# Designing a minibinder for a YdhG-like protein

The target is a YdhG-like domain-containing protein from a Xanthomonadales bacterium.

Target sequence: MSTKIDRVDAYIASAADYARPLLLKLRDWVHDAAPEIEEDIKWGMPAFMHKGIVANMAAFKKHVSFGFWKGQLMKDPAGLFDNPRRTQITAFKLRTLDDLPAREVFAAYLREAIELNERGVKLPVANKNPEREVAIPEDLSAALKNSPDARSVFESLSYTHRKEYVDWLNEAKRDATRTRRLETAIEWISQGKPRNWKYNKR

Starting binder sequence: NLADEEEDEMESEFLWARMSLESQGYRLKKVRLFKKKRLLEVIFKKGDYKVVVPLKGKGAEMLFEKLKKKFPKAEYEVFN

Predicted complex (target, then binder):
Amino acid sequence: MSTKIDRVDAYIASAADYARPLLLKLRDWVHDAAPEIEEDIKWGMPAFMHKGIVANMAAFKKHVSFGFWKGQLMKDPAGLFDNPRRTQITAFKLRTLDDLPAREVFAAYLREAIELNERGVKLPVANKNPEREVAIPEDLSAALKNSPDARSVFESLSYTHRKEYVDWLNEAKRDATRTRRLETAIEWISQGKPRNWKYNKR
Amino acid sequence: NLADEEEDEMESEFLWARMSLESQGYRLKKVRLFKKKRLLEVIFKKGDYKVVVPLKGKGAEMLFEKLKKKFPKAEYEVFN
């Protein structure tokens, strides 16, 4: 029984002439090395699945890319990966059939990728310390859009300083007080000043 | 040609970054183009958290326009 699916057939058929033989060869090599592999379409491109994503391939204008989902955890003894700064997925580029590694090298890489999934090895959490956001009220957002200099400075402020301005506006109980605070905030932000600048400069 | 290769590289980097971040629950919310720097900042958010993906290269303006068509609900800003 074939594990090849029609949606991957269609992707390959619609690919540029240069890419079709590359995609066909990679697909065949995957199934030969891993009879248990299943196919899917993820993010609009072929995905090879075994207890999660193992690998993806995609065709661009001038090259085909084949990437291993957990490539950052792979040993890469043949030095195939060309992207030391990519976050999780590492890939190699193919412009012609001559760019393919030796078949047995590809098979070893694929078996390593499958084993990572079978062992349940998880990728490290990307961006362990993502930036925190401050929910910006609509009136402050609109005022910042109308003052590009103030907007630029506000976006450069620390989380704490952005939060101080937002909290100050939200503490206003009357519309008139909030309007005055908003005008003052835009003025001080335009000057590069946090909400409590007078007390911080001592 | 070199222009097509640079565009391909930026699209490839965007694609792989998108796959990584969307698998973690992030969604593309904002894109900023810095024309003189040839820099595209793609901003993904999940709740109170954000990740900025910098993509630098001559293909920055072309990718910016492609993203506007593909992700029309995101915010788009241009700087010189």

All structures and binding outcomes here are computer predictions, not measurements.

## The first helix and its surroundings

Trial 1: What do E9->D and Q24->K do to the starting binder, the initial baseline?

Result: Predicted binding is essentially unchanged, and the baseline stays. The shorter D9 keeps the salt bridge to target K93, suggesting that either acid can reach it. Binder Q24 only grazes the target, and K24 makes no lasting contact.

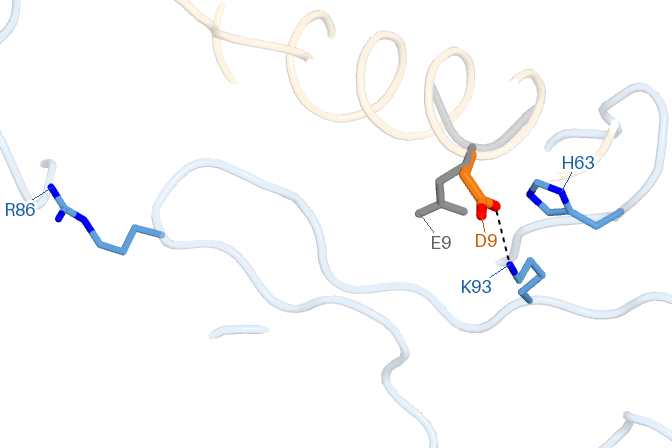
E9->D near target H63, R86 and K93, with the old side chain gray, the new one orange and target residues blue. The close-ups each come from a single predicted structure, whose polar contacts are dashed; some don't hold up in repeat predictions, and the text doesn't count them.

Trial 2: What about N1->R with D8->E?

Result: The pair is predicted to bind worse and is dropped. Binder E8 keeps the hydrogen bonds to the backbone of target K61 and K62, but loses one to H63 and packs against K62 instead of K61. Binder R1 brings a positive charge near target R95, so either mutation could be responsible.

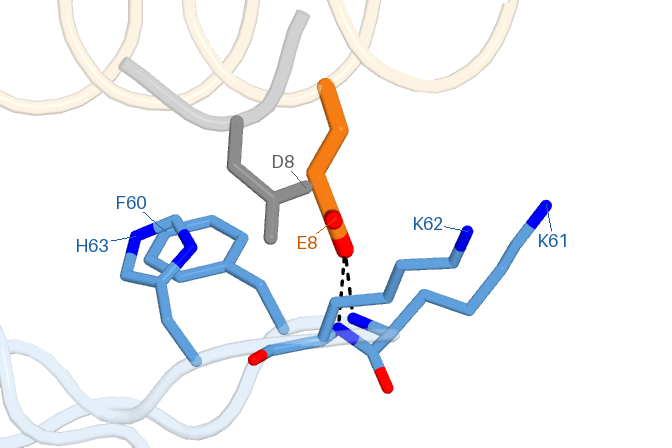
D8->E beside target F60, K61, K62 and H63.

Trial 3: How does D8->Y fare alone?

Result: It is expected to reduce affinity, so D8 stays. Tyrosine packs against target K61 and hydrogen-bonds to it, but gives up both backbone hydrogen bonds and the contacts with F60 and H63. The ring is probably too bulky to sit against this loop as aspartate does.

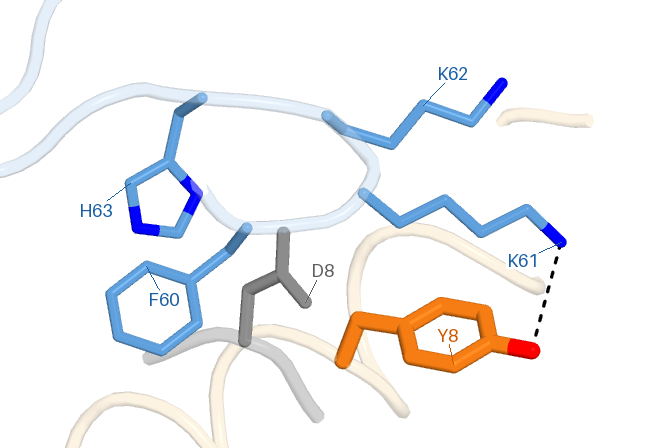
D8->Y beside target F60, K61, K62 and H63.

Trial 4: What happens with D4->Q, a helical turn earlier?

Result: Predicted binding stays about the same, and D4 is retained. Glutamine loses the packing against target K62, which appears to matter little.

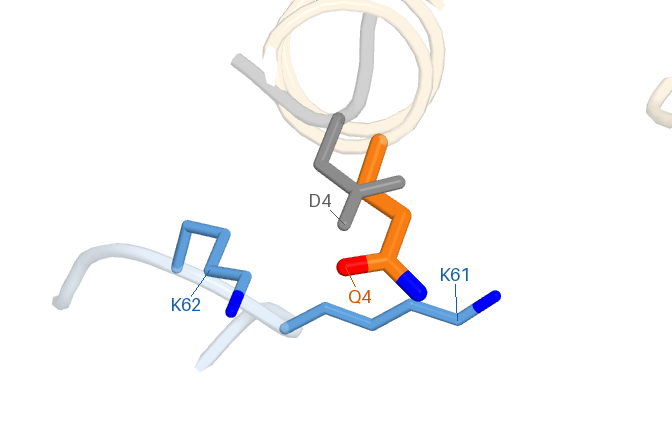
D4->Q near target K61 and K62.

Trial 5: What follows from S20->A in the helix and E77->Q in the last strand?

Result: The pair is predicted to bind better and becomes the baseline. Binder A20 still packs against target Q88, without serine's hydrogen bond, and alanine generally favors helices. Binder Q77 replaces a likely repulsion from target E155 with a hydrogen bond. Either change could supply the gain.

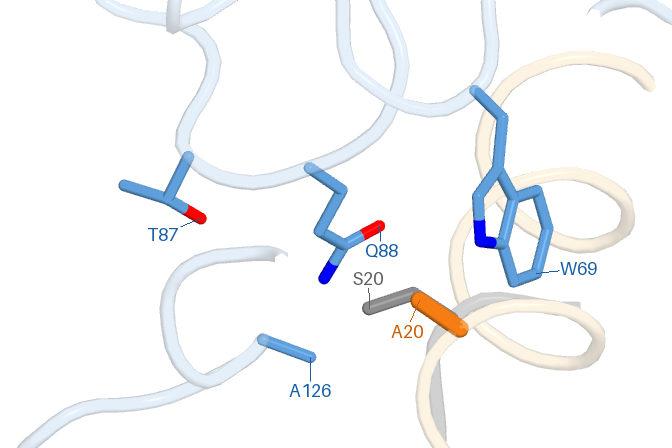
S20->A among target W69, T87, Q88 and A126.

Trial 6: What does S12->D do in the middle of the helix?

Result: It is expected to enhance affinity and joins the baseline. Binder S12 only packs against target F60. D12 keeps that contact and adds packing and a hydrogen bond with target H63, plus a salt bridge to R86. Although binder D8 loses its own hydrogen bond to H63, a second carboxylate seems to suit this polar, positively charged patch.

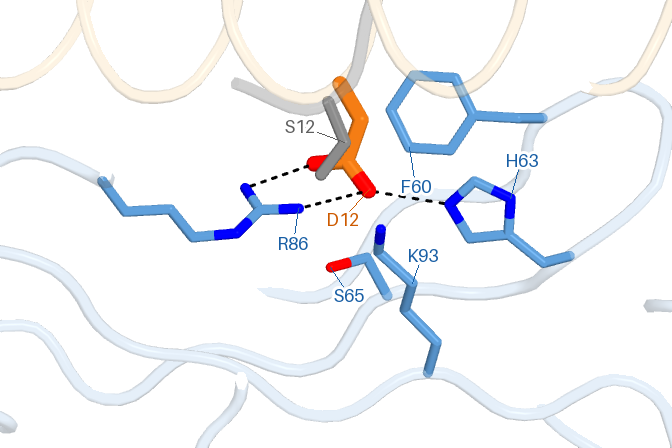
S12->D among target F60, H63, S65, R86 and K93.

Trial 7: What if A3->P is combined with D12->S?

Result: Predicted binding is reduced, and neither is kept. Binder position 3 has no persistent target contact either way, while S12 gives up target H63 and R86. That loss is the likely cause, though proline may also alter the start of the helix.

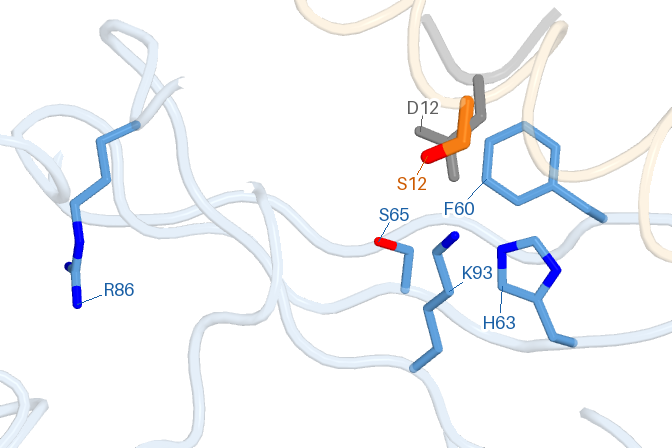
D12->S among target F60, H63, S65, R86 and K93.

## Both helices and the edge of the sheet

Trial 8: Does L63->F in the second helix make a difference?

Result: The design is about as likely to bind, by the model, and the baseline stands. Neither side chain makes sustained contact with the target, which probably explains the indifference.

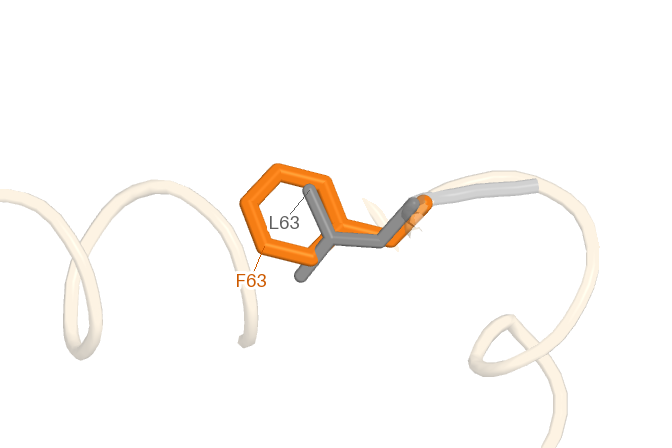
L63->F, with no target residue close enough to draw.

Trial 9: How do D12->S and Y49->E fare together?

Result: They are predicted to destabilize the complex and are discarded. Binder S12 again loses target H63 and R86. In the third strand, Y49 rests against target P130 and R132, whereas E49 touches only R132. The tyrosine's contribution cannot be separated from that of position 12.

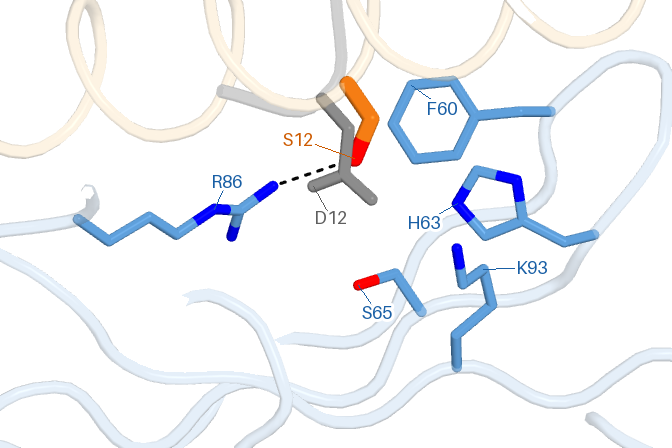
D12->S near target F60, H63, S65, R86 and K93.

Trial 10: What do the strand mutations K45->R and K50->R change?

Result: Predicted binding is roughly unchanged, so the lysines stay. Binder R45 keeps the salt bridge to target E133. Binder R50 keeps its backbone hydrogen bond and salt bridge to target E131 and adds a bridge to E133. Either positive side chain seems to serve this acidic loop.

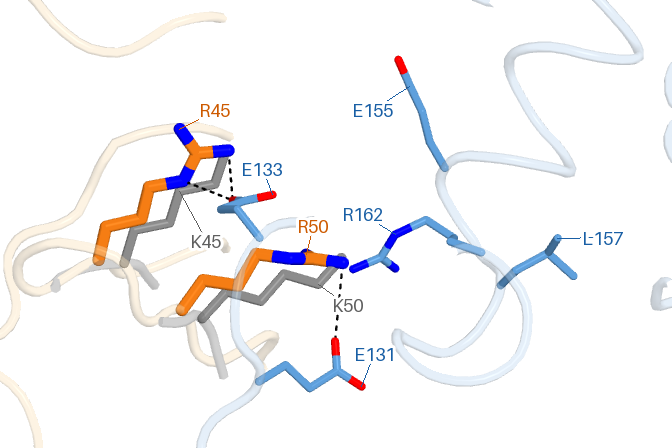
K45->R and K50->R near target E131, E133, E155, L157 and R162.

## The helix face and the flanking strands

Trial 11: What is the effect of A20->V?

Result: The design is predicted to bind far worse, and A20 stays. Alanine packs against target Q88. With valine, the binder adopts a different pose, placing V20 against target M45, N56, W69 and I89, a surface otherwise covered by binder M19. The branched side chain may not fit the original arrangement.

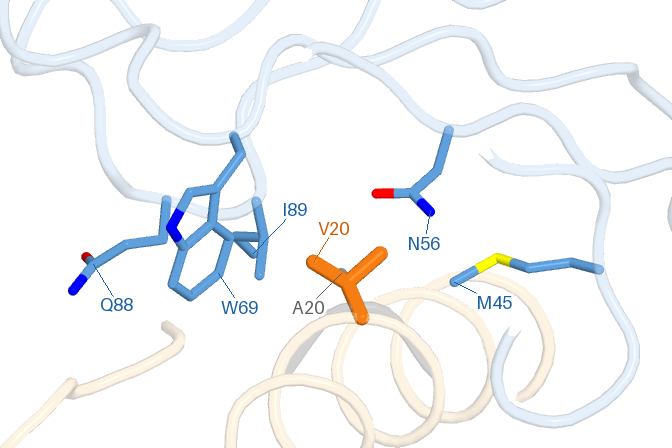
A20->V near target M45, N56, W69, Q88 and I89, with the old binder laid onto the new pose.

Trial 12: What comes of E11->D with Q77->E?

Result: Predicted binding is improved, and both enter the baseline. Binder D11 packs against target F60 just as E11 does. Binder Q77 by now only brushes target R151 and E155, and E77 has no stable contact. These contacts do not explain the gain, and neither mutation is tested alone.

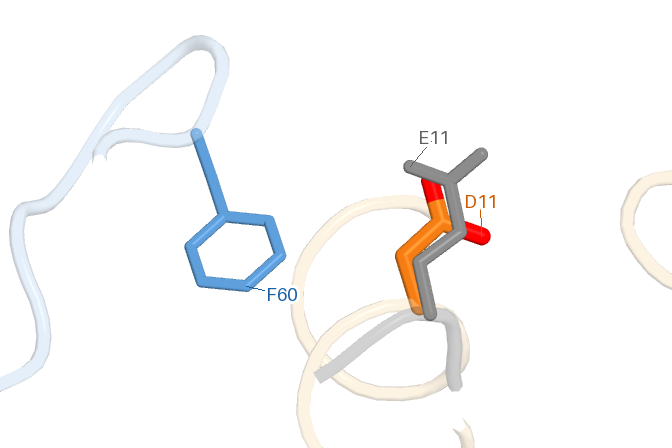
E11->D beside target F60.

Trial 13: What happens when D12->S accompanies K50->R?

Result: The design is less likely to bind, by the model, and is set aside. In this baseline, D12 hydrogen-bonds to target H63 and S65, and serine loses both bonds. Binder R50 keeps its bonds to target E131 but lies near the like charge of R162. Earlier trials point to position 12 as the likelier cause.

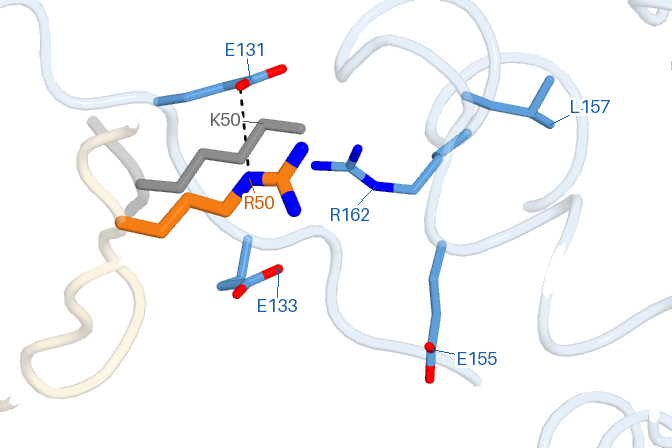
K50->R near target E131, E133, E155, L157 and R162.

Trial 14: And when D12->S accompanies K45->R?

Result: Predicted binding is greatly reduced, so the baseline holds. Binder S12 loses target H63 and S65, R45 keeps the bridge to target E133, and binder Y49 slips off target P130. Losing D12 probably contributes, but the contacts do not clearly explain so large a drop.

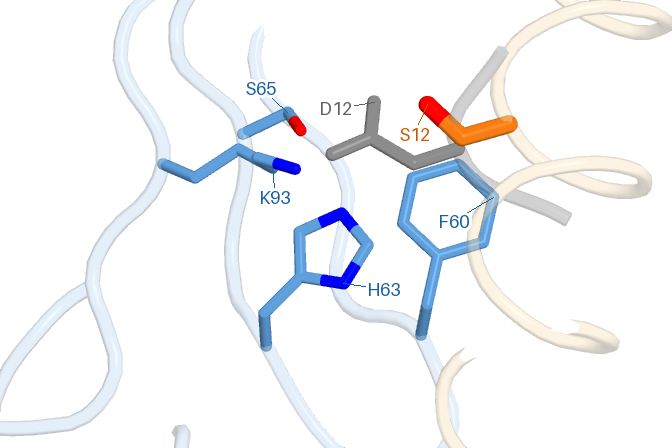
D12->S among target F60, H63, S65 and K93.

Trial 15: What does D8->N do?

Result: It is predicted to destabilize the complex greatly and is not kept. Asparagine retains the backbone hydrogen bonds to target K61 and K62 and gains one to H63, but packs against K62 instead of F60, K61 and H63. Binder D4 and E7 also lose contacts with target K61. Together with the glutamate and tyrosine variants, this suggests that the lysine-bearing loop prefers a side chain that is both short and negative.

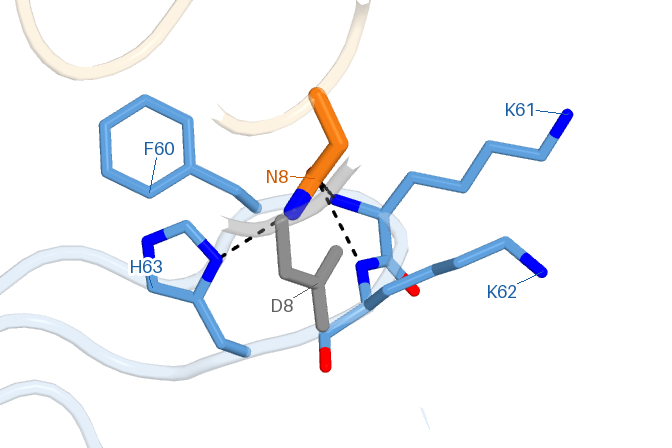
D8->N beside target F60, K61, K62 and H63.

## The whole interface

The best design comes from trial 12 and is predicted to bind far better than the start. It carries E11->D, S12->D and S20->A, with position 77 back to glutamate.

Final binder sequence: NLADEEEDEMDDEFLWARMALESQGYRLKKVRLFKKKRLLEVIFKKGDYKVVVPLKGKGAEMLFEKLKKKFPKAEYEVFN

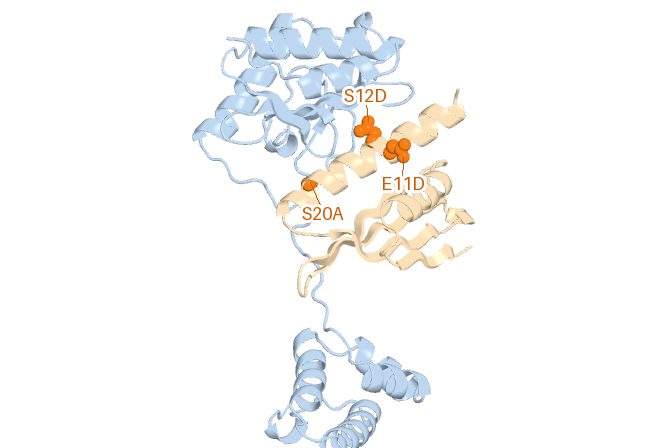
The final complex, with the target pale blue, the binder pale orange and side chains that differ from the start as orange spheres.

What does this target want from a binder? The predictions favor a helix with aspartate at position 8, against the target loop from F60 to H63, and at position 12, reaching target H63 and S65. Further along, binder L15, W16 and M19 cover a largely hydrophobic surface including target W43, M45, W69 and I89, although no trial varies them. A small residue such as alanine is favored at position 20.

On the binder's sheet, lysine or arginine at positions 45 and 50 complements the target loop carrying E131 and E133, while Y49 rests on target P130 and R132. Binder positions 4, 9, 24 and 63 tolerate the substitutions tried. The predictions argue against a larger or neutral residue at position 8, serine at 12 and valine at 20.